Student: Which surface does this minibinder cover on its target, peptidase M23 from Amycolatopsis?

Target: MSAHFLRKTVAAGAALAAVATGLVATAGTAGATETIDNTCPRLYFCLYYNSNRAGAIATFFNRDANFADDYFAGSGAGRGQVVKNNAASAQNNQTGLEAWVWFNSNFGGAHDVVLRSNWRNLTATYNENASFDWHS

Starting binder: QKKLSEKELQKWIADILEAEGVDPKKIKKNFKKLPKNPKLKSLFKKIGKEVDKMKSGDFSPELMSLFKQVIEVVEN

Tutor: The site is mostly loops, including a stretch near the target's N-terminus, with some strand residues alongside. All structures and outcomes here are computed, judged at the predicted interface rather than measured.

Student: The starting binder is our first template. It has no reliable placement, so Glu8, in its first helix, has no known partner. Is complex formation favoured by Glu8→Trp?

Tutor: Disfavoured, by prediction. The binder still finds no dependable position, so contacts cannot explain why.

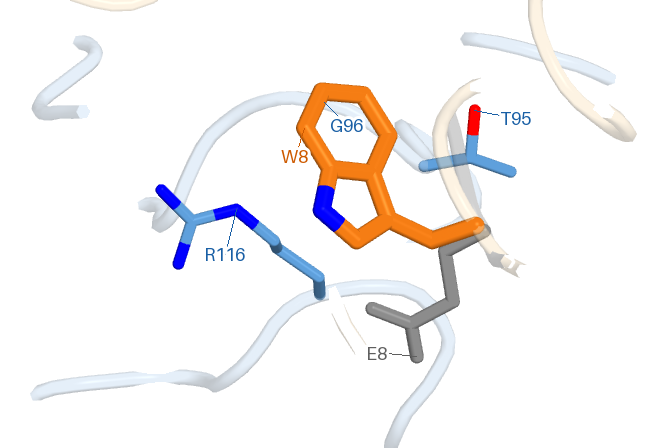
Glu8→Trp near target Thr95, Gly96 and Arg116, with the old side chain gray, the new orange and the target blue. Here and below, any dashes link polar atoms that lie close in one sampled model; the text goes by what most predictions agree on, which may be fewer bonds.

Student: Binder Asp58, in a loop, and Lys68, in the fourth helix, also lack defined contacts. Are Asp58→Trp and Lys68→Leu together likely to gain or lose affinity?

Tutor: Likely to lose it. Trading two charges for hydrophobic groups leaves the placement uncertain, and neither replacement can be singled out.

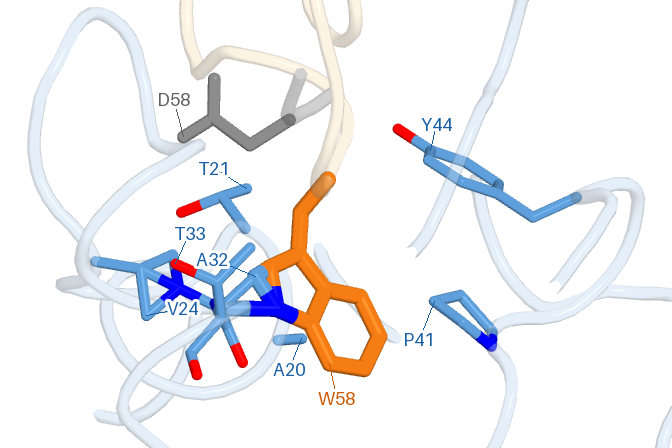
Asp58→Trp near target Thr21, Val24, Pro41 and Tyr44.

Student: Characterise Phe59→Ile, at another binder loop position without an established partner.

Tutor: Highly favourable: predicted binding improves greatly, and this becomes the template. The binder now docks convincingly, with Ile59 against target Phe61, Leu97 and Trp134, and its backbone hydrogen-bonded to Asn62. A compact, branched side chain probably fits this hydrophobic patch better than a broad ring.

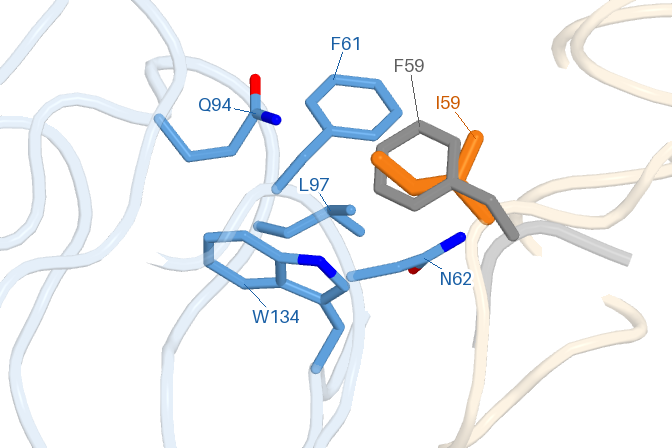
Phe59→Ile with target Phe61, Asn62, Leu97 and Trp134.

Student: Binder Glu20, in the first helix, rests against target His4 and Leu6 and hydrogen-bonds to the backbone of Phe5 and Leu6. Loop residue Val22 makes no lasting contact. Your verdict on Glu20→Asp with Val22→Leu?

Tutor: A predicted hindrance. Asp20 keeps those hydrogen bonds and the Leu6 contact, but meets His4 through a backbone hydrogen bond instead of packing. Leu22 engages nothing steadily. The shorter acid may fit less well, though the pair prevents firm blame.

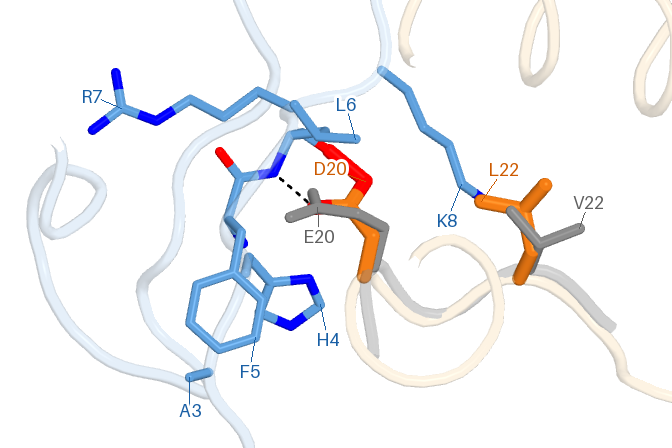
Glu20→Asp and Val22→Leu near target His4, Phe5 and Leu6.

Student: Binder Trp12, in the same helix, hydrogen-bonds to target Gln94 and lies along Gln94 through Leu97. Would Trp12→Tyr, with Glu20→Arg at the position just discussed, strengthen the grip?

Tutor: No, the modelled grip weakens greatly, and the binder loses its defined position. One replacement shrinks a ring and the other reverses a charge; this round cannot separate them.

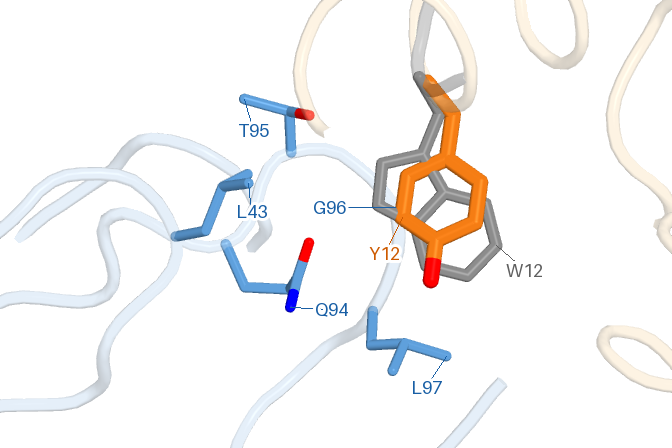
Trp12→Tyr beside target Gln94, Thr95, Gly96 and Leu97.

Student: Is Trp12→Tyr alone, against that same target loop, a neutral change?

Tutor: No, it is predicted to be severely detrimental, enough by itself to unsettle docking. Tyrosine presumably cannot reproduce the indole's broad coverage and hydrogen-bond geometry.

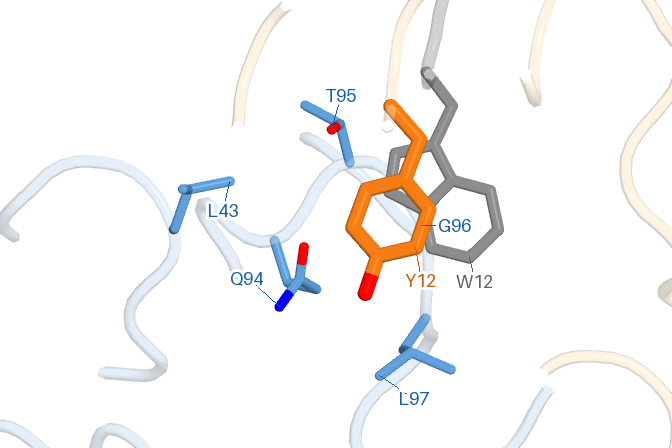
Trp12→Tyr with target Leu43 and Gln94 through Leu97.

Student: Binder Phe67, in the fourth helix, leans on target Leu6. Is complex formation favoured by Phe67→Val?

Tutor: Strongly disfavoured in the prediction, with no trustworthy arrangement remaining. Valine is hydrophobic but may be too short to reach Leu6.

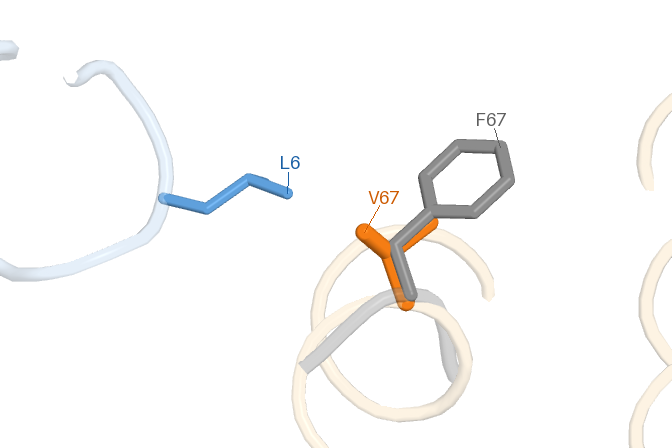
Phe67→Val near target Leu6.

Student: And is Phe67→Lys, at that Leu6 contact, likely to gain or lose affinity?

Tutor: Likely to lose a great deal; docking again becomes uncertain. Lysine has length, but a flexible, charged chain is probably a poor substitute for a nonpolar ring.

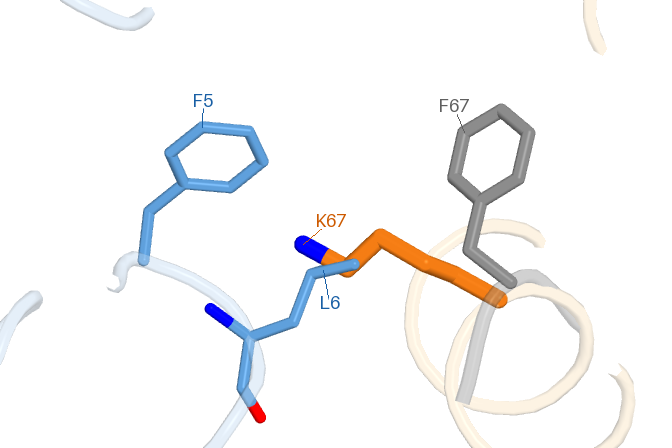
Phe67→Lys near target Phe5 and Leu6.

Student: Binder loop residue Gly57 forms a backbone-to-backbone hydrogen bond with target Trp134, in a strand. Characterise Gly57→Lys.

Tutor: Very unfavourable: predicted binding suffers and the placement dissolves. Glycine may allow a close approach or a backbone bend that lysine cannot.

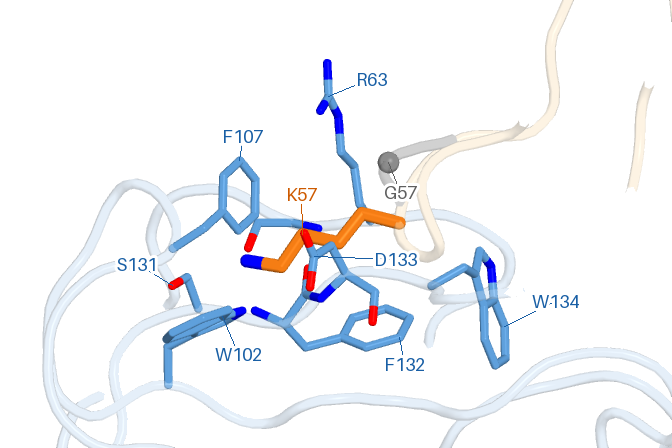
Gly57→Lys near target Arg63, Asp133 and Trp134.

Student: Back to binder Glu20, which holds target His4 through Leu6. Is Glu20→Lys a help, a hindrance or neither?

Tutor: A hindrance, as computed. Lys20 keeps no persistent target contact. The carboxylate probably accepts hydrogen bonds from backbone NH groups, which lysine's ammonium cannot do.

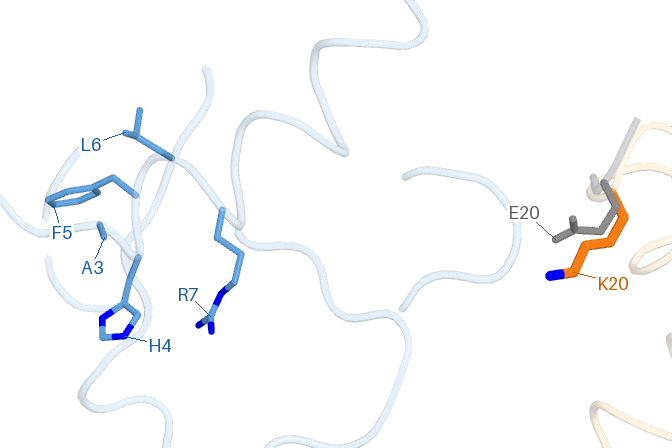
Glu20→Lys near target Ala3 through Arg7.

Student: Next to that same Glu20, binder loop residue Gly21 has no stable partner. Would Glu20→Val with Gly21→Glu strengthen the grip?

Tutor: No, the predicted grip is far weaker, without a credible docking position. Valine's side chain cannot hydrogen-bond, and losing glycine may strain the end of the helix. Either could matter.

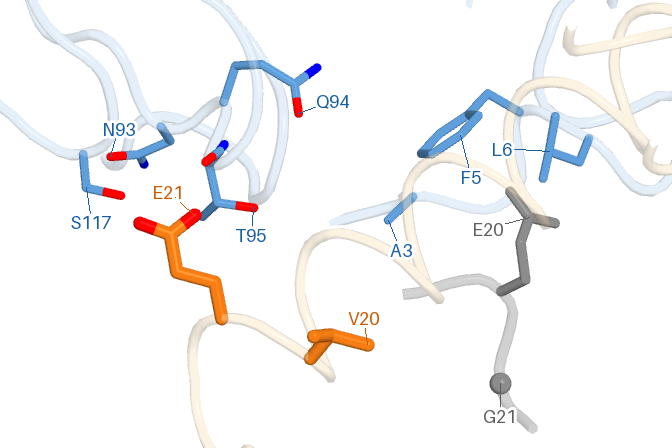
Glu20→Val and Gly21→Glu near target Ala3, Phe5, Leu6 and Gln94.

Student: In the binder's first helix, Asp15 makes a salt bridge with target Arg42, and both touches and hydrogen-bonds to Thr95. Ile16 contacts Phe5 and Leu43. Is Asp15→Glu with Ile16→Val neutral?

Tutor: No, it is predicted to be beneficial, and the pair enters the template. Glu15 keeps the salt bridge and now meets Leu43 instead of Thr95, while Val16 retains only Leu43. A longer acid beside a smaller hydrophobe may seat the helix better, but neither earns credit alone.

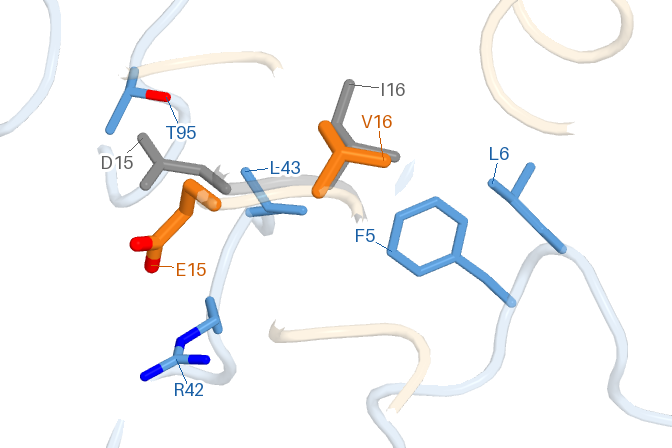
Asp15→Glu and Ile16→Val with target Phe5, Arg42, Leu43 and Thr95.

Student: Binder Glu15 now engages target Arg42 and Leu43, and loop residue Ser56 touches His135. Is complex formation favoured by Glu15→Tyr with Ser56→Asp?

Tutor: Heavily disfavoured in the model, with no settled placement. Tyrosine gives up the salt bridge, and aspartate adds charge beside the target strand. Their shares are unknown.

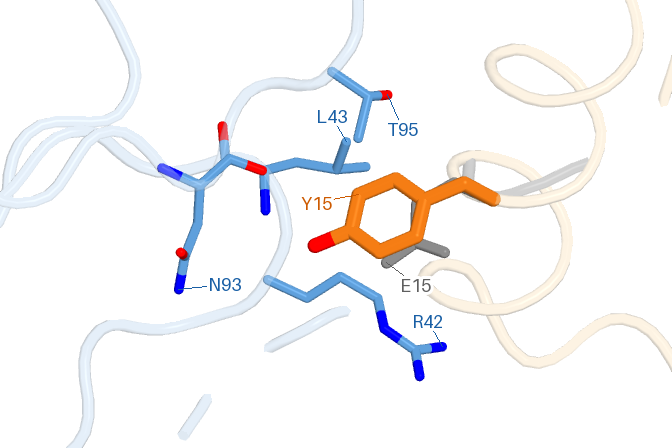
Glu15→Tyr near target Arg42, Leu43 and Thr95.

Student: Binder Ala19, in the first helix, sits against target Arg42 and Leu43. Is Ala19→Val likely to gain or lose affinity?

Tutor: Likely to gain, and it joins the template. Val19 keeps both contacts, adds target Ala3, and hydrogen-bonds through its backbone to His4. The extra methyl groups plausibly fill space between two target loops.

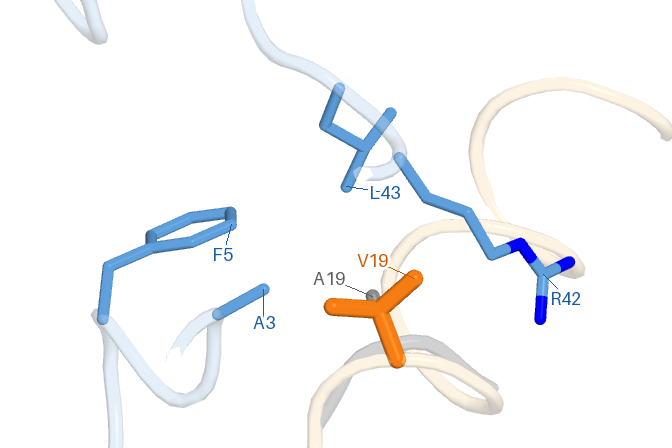
Ala19→Val with target Ala3, Phe5, Arg42 and Leu43.

Student: Binder loop residue Lys55 hydrogen-bonds through its backbone to target Ser136. Characterise Lys55→Glu.

Tutor: Very unfavourable for predicted binding. Glu55 only grazes Trp134, His135 and Ser136, and the hydrogen bonds vanish. Since Ser136 ends the modelled chain, its terminal carboxylate might repel the new acid and displace the loop.

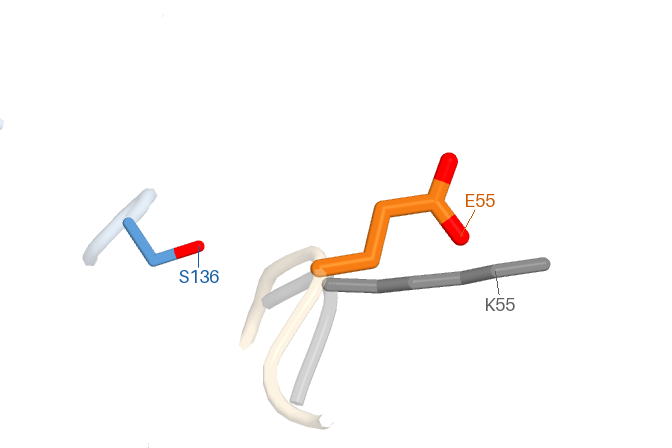
Lys55→Glu beside target Ser136.

Student: Near the binder's N-terminus, the backbone of Lys2 hydrogen-bonds to target Arg116, while Phe67 still meets Leu6. Your verdict on Lys2→Arg with Phe67→Tyr?

Tutor: A predicted hindrance. Arg2 puts its positive charge close to Arg116, and Tyr67 holds no regular contact. Repulsion and a hydroxyl at a nonpolar site are both plausible causes.

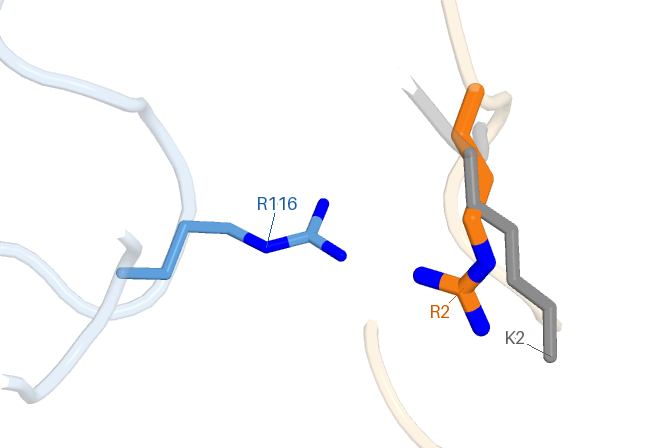
Lys2→Arg beside target Arg116.

Student: Which design comes out best, and what does this target want?

Tutor: The template carrying Phe59→Ile, Asp15→Glu, Ile16→Val and Ala19→Val. It is predicted to bind far better than the start, with a confidently modelled interface.

Final binder: QKKLSEKELQKWIAEVLEVEGVDPKKIKKNFKKLPKNPKLKSLFKKIGKEVDKMKSGDISPELMSLFKQVIEVVEN

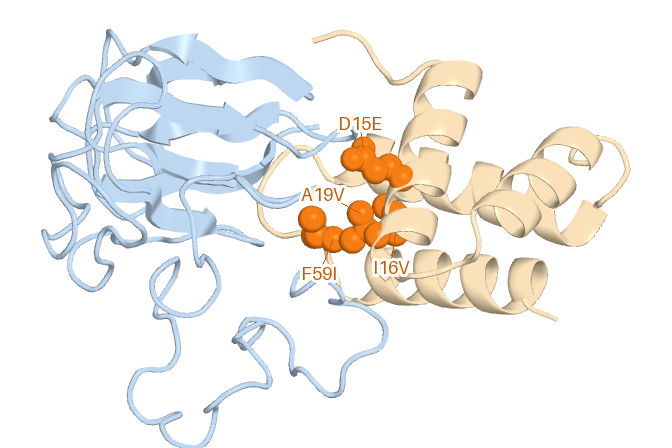
The final complex, with the target pale blue, the binder pale orange and the replaced side chains as orange spheres.

Tutor: Along the binder's first helix, the predictions favour tryptophan at 12 against the target's Gln94 loop, and valine at 19 between Ala3, Arg42 and Leu43. Glutamate at 15 and valine at 16 are favoured as a pair, with binder Glu15 and Glu18 both bridging to target Arg42. Position 20 suits glutamate, whose carboxylate binds the target backbone from Phe5 to Arg7.

In the binder's later loop, they favour isoleucine at 59 against target Phe61, Leu97 and Trp134, with Gly57 and Lys55 preserving backbone hydrogen bonds to Trp134 and Ser136. In the fourth helix, phenylalanine at 67 joins Met64 and Ile71 around target Leu6.

They argue against tyrosine at 12, lysine at 20 or 57, glutamate at 55, phenylalanine at 59, and valine or lysine at 67. Even replacements that look conservative can weaken predicted binding here, probably because shape and hydrogen-bond geometry matter as much as chemical class.